Designing a minibinder against UPF0434 protein X737_31645

The surface this binder covers on UPF0434 protein X737_31645, from Hyphomicrobiales, is a largely hydrophobic loop beside a pair of helical leucines, with charged and polar residues around the rim. The 77-residue minibinder lays its first and third helices across it.

Target sequence, possibly one domain of the protein: MVDGREGKKVNVDPKLLELLACPLTKGPLSWDPERGELISRVARLAYPVRDGIPIMLPSEARSLPFDDGLPPPRLGGPS

Starting design: PSRRELIYRLILTSARIIENKEDKEEAKEKLKLIRKAFKELDDEKLAKKILKRYLKIAKERGKGEWFEEIIKEVLKD

Folding the sequences together gives this model.
């Protein structure tokens, strides 16, 4: 039976993304809405987001493979 | 400081406290920054949500007793 409480999406305020930086590299983060993660390409870490709150702890982050399977890092500006 | 900067301070300062093996005295200085940001943000519901999420992580890491004690001071009315 279908319940009505399913499908909560984790969202991160785009303006907050501009201010957040990877705690290891101080570089920008990319939002992956499909996994609910903030990607630091330089650190190769995906920081989890829970209830809309970024968890900026490297020890909580998922390690990413070297350049394999990475989501798009950012929006394509020139297009 | 802007609203986004205050939110940023809450998140990153809380993360640093949990991630580092700081003693309680060093953590008290960072908690003053959290308290200031909490008061200045003027969005008590969001600030509490952020701090409660990080408190849960601290409890999982065995830091819950002292972290909870300090965060309760920030969260009380």
């Amino acid at each position: 039976m279908v319940d009505g409480r399913e499908g909560k999406k984790v969202n991160v305020d785009p303006k907050l993304l501009e201010l957040l930086a990877c705690p290891l590299t101080k570089g920008p983060l990319s939002w992956d809405p499909e996994r609910g993660e903030l990607i630091s390409r330089v650190a190769r870490l995906a920081y989890p987001v829970r209830d809309g709150i970024p968890i900026m702890l490297p020890s909580e982050a998922r390690s990413l493979p070297f350049d394999d399977g990475l989501p798009p890092p950012r929006l394509g500006g020139p297009s | 400081p802007s609203r986004r900067e205050l939110i940023y301070r809450l998140i990153l300062t809380s993360a640093r406290i949990i991630e580092n093996k700081e003693d309680k005295e060093e953590a008290k200085e960072k908690l003053k920054l959290i308290r200031k940001a909490f008061k200045e943000l003027d969005d008590e519901k969001l600030a509490k949500k952020i701090l409660k999420r990080y408190l849960k992580i601290a409890k999982e890491r065995g830091k819950g007793e002292w972290f909870e004690e300090i965060i309760k001071e920030v969260l009380k009315d």

All structures here are models, and the effects on binding are predicted from them rather than measured. Each mutant is made from the best design so far and compared with it.

Mutant 1. The mutation p.Ile50Phe is predicted to weaken binding. Binder Ile50, on helix 3, rests against Ile53 in the target loop, and with phenylalanine there is no reliable bound arrangement. Both residues are hydrophobic, so the flat ring may simply be the wrong shape.

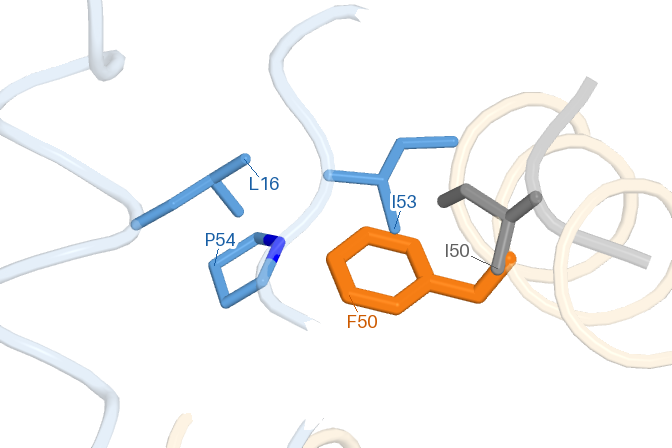
Close-up of p.Ile50Phe, with the old side chain in gray, the new one in orange, and target Leu16, Ile53 and Pro54 in blue. Here and below, any dashes link polar atoms that lie close in one sampled model; some don't hold up in repeat predictions, and the text doesn't count them.

Mutant 2. With p.Ile50Trp, predicted affinity falls. The isoleucine pairing with target Ile53 again gives way to an uncertain model, which suggests that this site does not readily accommodate an aromatic ring.

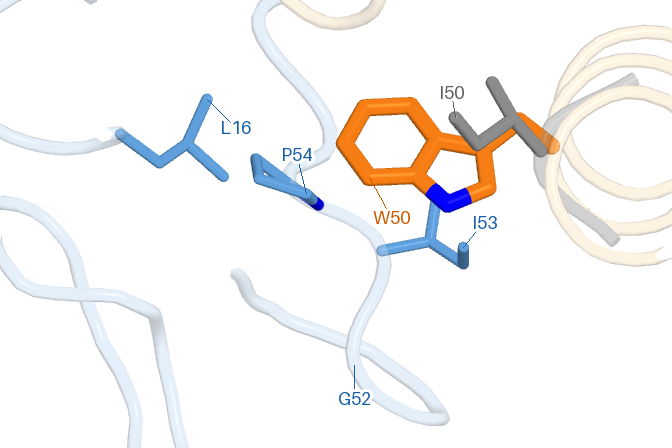
The p.Ile50Trp site with target Leu16, Gly52, Ile53 and Pro54.

Mutant 3. Together, p.Ala15Tyr + p.Glu19Tyr are predicted to weaken binding greatly. On helix 1, binder Ala15 lies against target Met56 and Leu57, while Glu19 touches target Leu57 and Pro58 and hydrogen-bonds to Ser59. The mutant cannot be placed with confidence. Crowding and lost hydrogen bonds are both plausible causes, but the two mutations cannot be judged separately.

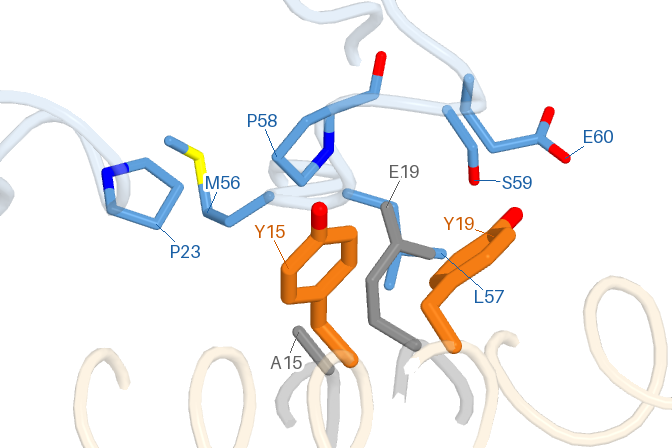
The p.Ala15Tyr + p.Glu19Tyr mutant laid onto the earlier pose, with target Pro23 and Met56 through Glu60.

Mutant 4. Predicted affinity is essentially unchanged by p.Glu5Ala, which is not kept. Either side chain at this helix 1 position only grazes target Leu19, so there seems little to gain or lose.

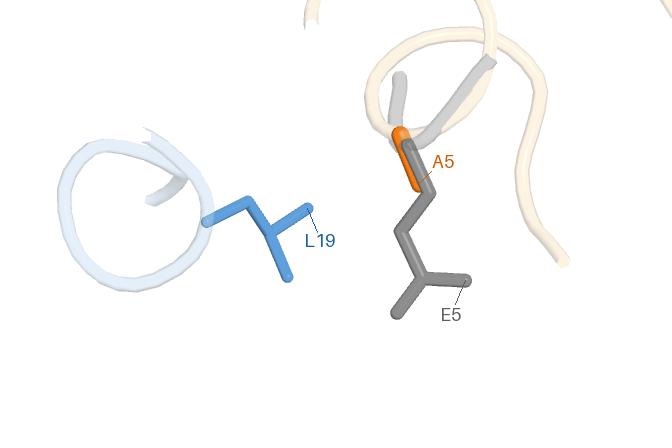
View of p.Glu5Ala and target Leu19, with the old binder laid onto the new pose.

Mutant 5. Introducing p.Arg53Ile leaves predicted binding about level. Binder Arg53, on helix 3, forms a salt bridge with target Asp51 and touches target Ile55 and the like-charged Arg50. Isoleucine contacts target Ile53 instead, and binder Lys49 loses its contact with that residue. New packing and relief from repulsion may offset the losses. The arginine stays.

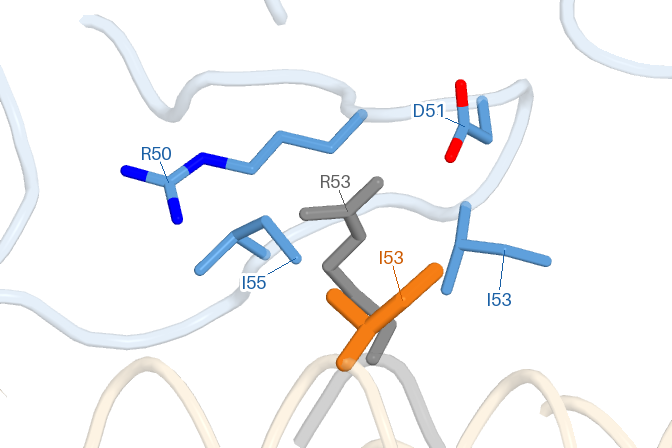
The p.Arg53Ile site with target Arg50, Asp51, Ile53 and Ile55.

Mutant 6. Predicted affinity falls with p.Glu19His. The binder's glutamate hydrogen-bonds to both the backbone and side chain of target Ser59, a job that suits a carboxylate. Histidine may not reproduce that geometry, although its model is too uncertain to show what it does instead.

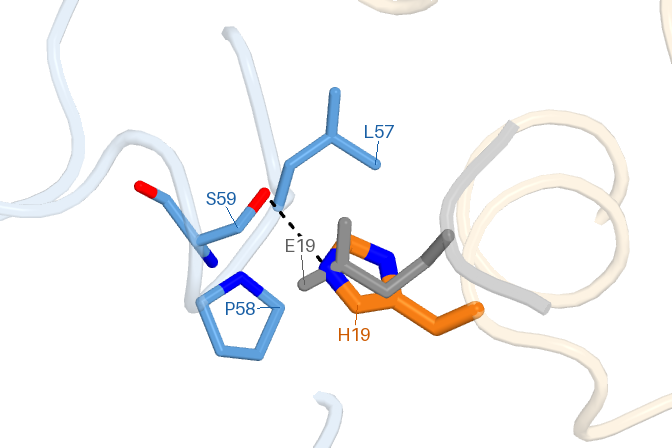
Close-up of p.Glu19His with target Leu57, Pro58 and Ser59.

Mutant 7. The mutation p.Lys49Met is predicted to weaken binding. Binder Lys49, on helix 3, lies along target Asp51 and Ile53 and hydrogen-bonds to the Asp51 backbone. Methionine keeps no consistent contact. It has a similar shape but no hydrogen-bond donor, so the polar tip probably helps hold this side chain against the loop.

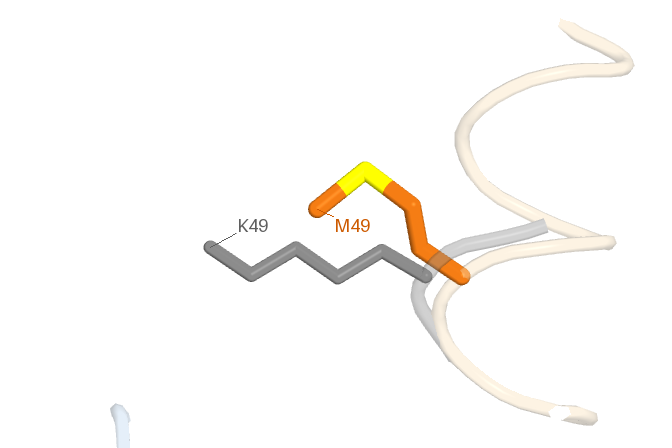
View of p.Lys49Met with the old binder laid onto the new pose and no target residue near enough to draw.

Mutant 8. Predicted binding holds about steady with p.Ile18Val, and isoleucine is retained. Both residues reach from helix 1 to target Leu57, so the extra carbon appears dispensable.

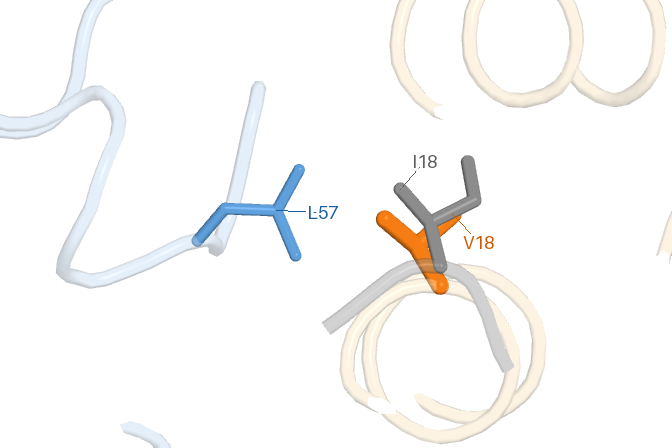
The p.Ile18Val site beside target Leu57.

Mutant 9. With p.Arg61Phe, predicted affinity falls sharply. Binder Arg61, on helix 3, makes a hydrogen bond to target Ser59 and a salt bridge to target Glu60. Phenylalanine can offer neither to this polar edge, which may be why no dependable complex emerges.

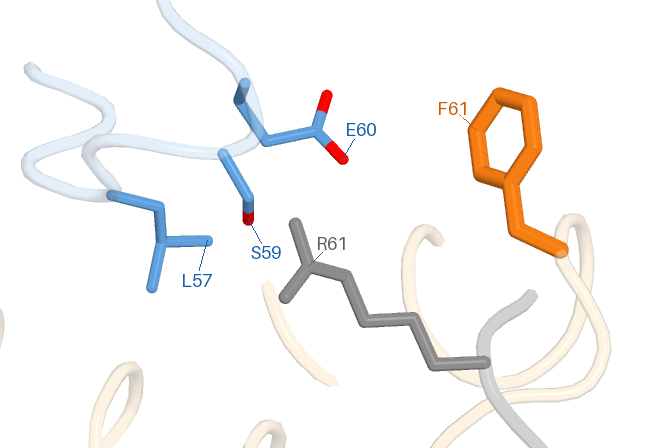
The p.Arg61Phe mutant laid onto the earlier pose, with target Leu57, Ser59 and Glu60.

Mutant 10. The mutation p.Ile50Gln is predicted to weaken binding severely. The binder's placement becomes uncertain, and a reasonable inference is that a polar amide is a poor partner for the hydrocarbon side chain of target Ile53.

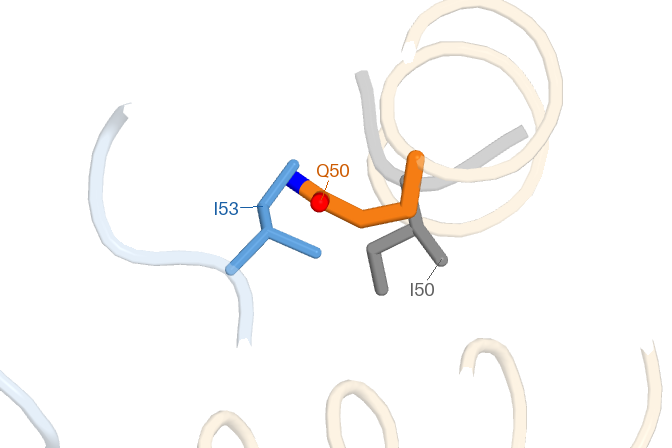
The p.Ile50Gln mutant laid onto the earlier pose, beside target Ile53.

Mutant 11. For p.Ile50Arg, predicted affinity falls steeply, again without a trustworthy model. Burying a charge against target Ile53 would probably be costly. Since the aromatic replacements also lose, this position seems to need both a compact shape and hydrophobicity. The starting design is still the best design so far.

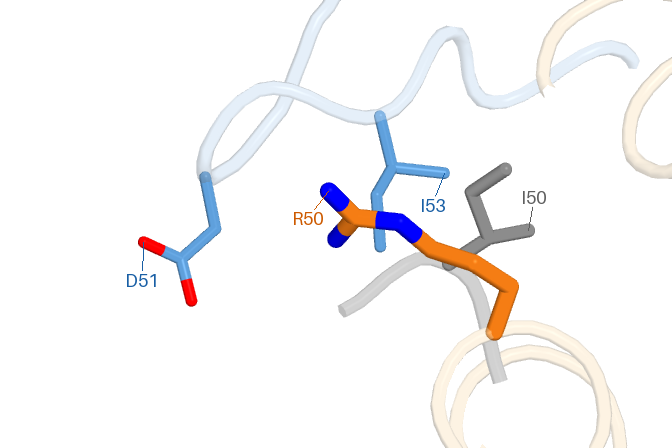
Close-up of p.Ile50Arg with target Asp51 and Ile53.

Mutant 12. The mutation p.Tyr8Ala is predicted to strengthen binding and is carried forward. Binder Tyr8, on helix 1, presses on target Leu19 and Leu20, whereas alanine only brushes those two and Leu16. Elsewhere, binder Lys49 gains a salt bridge to target Asp51. Reduced local contact does not itself explain the gain, but removing the ring may let the binder settle more favorably.

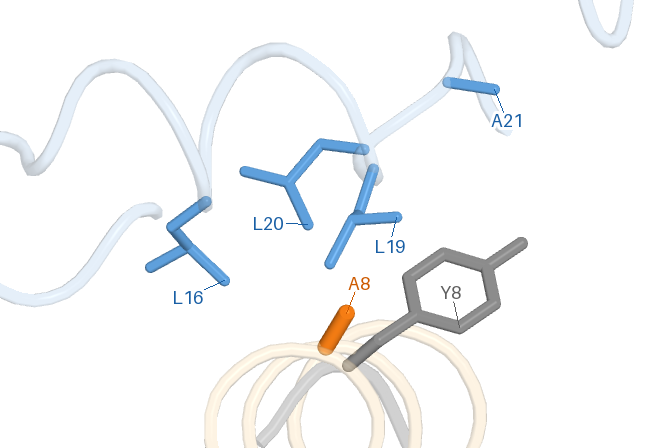
The p.Tyr8Ala site with target Leu16, Leu19, Leu20 and Ala21.

Mutant 13. Adding p.Tyr54Trp makes predicted affinity fall a long way. Binder Tyr54, on helix 3, hydrogen-bonds to the target backbone at Pro54 and Met56 while its ring sits against Ile55 and Leu57. Tryptophan keeps that packing and adds target Ile53, but loses the hydrogen bonds. More hydrophobic contact apparently cannot replace a hydroxyl that satisfies the loop's backbone.

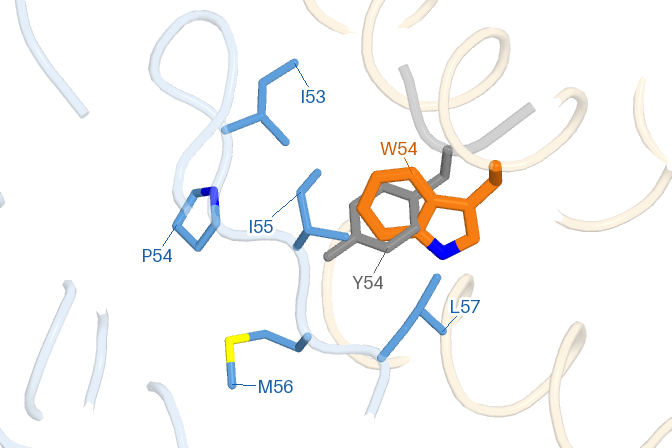
Close-up of p.Tyr54Trp with target Ile53 through Leu57.

Mutant 14. With p.Lys49His, predicted affinity hardly moves, so lysine stays. Histidine loses the hydrogen bond and salt bridge to target Asp51 but, unlike methionine, still lies against Asp51 and Ile53. Binder Ile11 also picks up target Leu20. The retained and added packing may make up for the missing polar bonds.

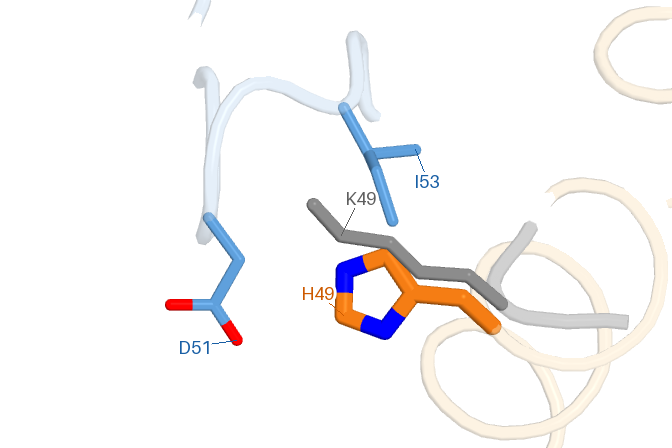
The p.Lys49His site with target Asp51 and Ile53.

Mutant 15. Predicted affinity rises with p.Arg4Tyr + p.Lys49Arg, and both are kept. In the best design so far, Arg4 on helix 1 touches target Asp13 and Lys15 and forms a salt bridge with the aspartate. Tyrosine swaps the bridge for a hydrogen bond, extends the packing to target Leu16, and removes a positive charge beside Lys15. Binder Arg49 keeps the hydrogen bond to the target Asp51 backbone and the contact with Ile53, though here it lacks lysine's salt bridge and packing with Asp51. Neither mutation is tested alone, so the gain belongs to the pair.

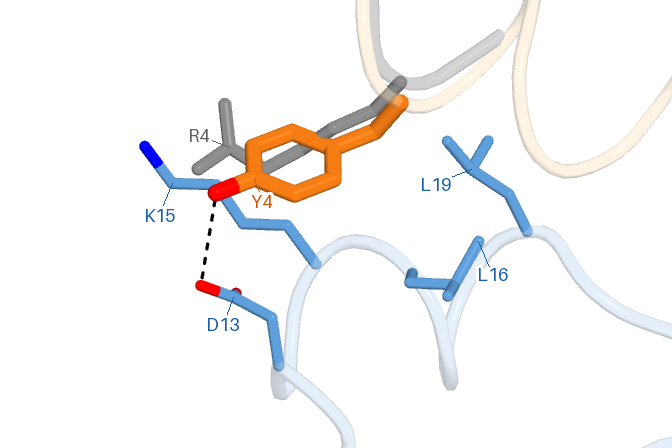
Close-up of p.Arg4Tyr with target Asp13, Lys15, Leu16 and Leu19.

Mutant 16. The mutation p.Trp66Met is predicted to strengthen binding and is kept. Neither residue at this helix 4 position makes a lasting contact with the target, so the contacts do not explain the result. A change in the binder's own packing is one possibility.

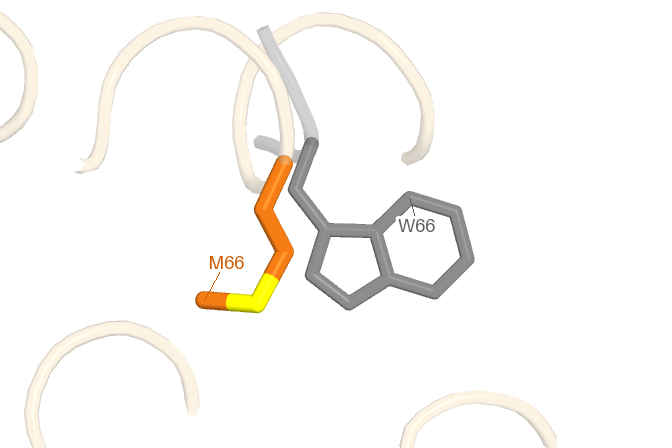
The p.Trp66Met site, with no target residue near enough to draw.

The best design overall carries p.Arg4Tyr + p.Tyr8Ala + p.Lys49Arg + p.Trp66Met. Its interface is modelled confidently, and its predicted binding is far stronger than that of the starting design.

Final design: PSRYELIARLILTSARIIENKEDKEEAKEKLKLIRKAFKELDDEKLAKRILKRYLKIAKERGKGEMFEEIIKEVLKD

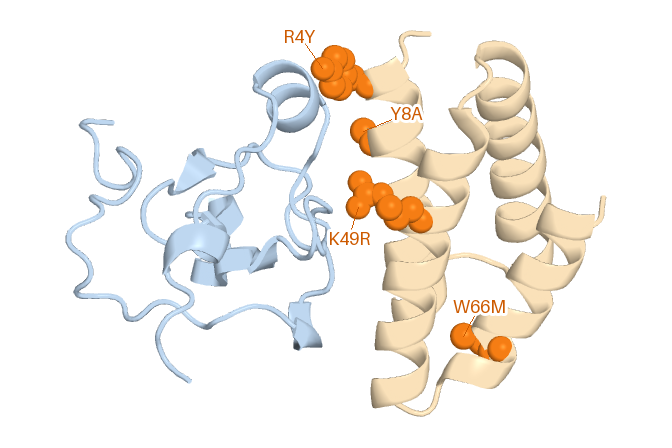
The whole final complex, with the target in pale blue, the binder in pale orange, and side chains that differ from the start as orange spheres.

The predictions favor a binder that covers the target loop with well-fitted hydrophobic residues and hydrogen-bonds to its backbone. On helix 3, that means isoleucine at position 50 against target Ile53, and tyrosine at 54 bonding to target Pro54 and Met56. Binder position 49 suits a polar residue that stays on target Asp51: lysine, histidine or, alongside Tyr4, arginine.

On helix 1, the predictions favor alanine over tyrosine at position 8, facing the target's helical leucines. Binder Ile11, Leu12, Ala15 and Ile18 cover target Leu20, Pro54, Met56 and Leu57, with valine tolerated at 18. Tyr4, favored together with Arg49, reaches the target rim at Asp13, Lys15 and Leu16.

The changes the predictions disfavor are aromatic, polar or charged replacements at binder position 50, tryptophan at 54, methionine at 49, and paired tyrosines at 15 and 19. They also prefer Glu19 to histidine and Arg61 to phenylalanine, although those comparisons come from the starting design, and the polar bonds these two residues make there are absent from the final model.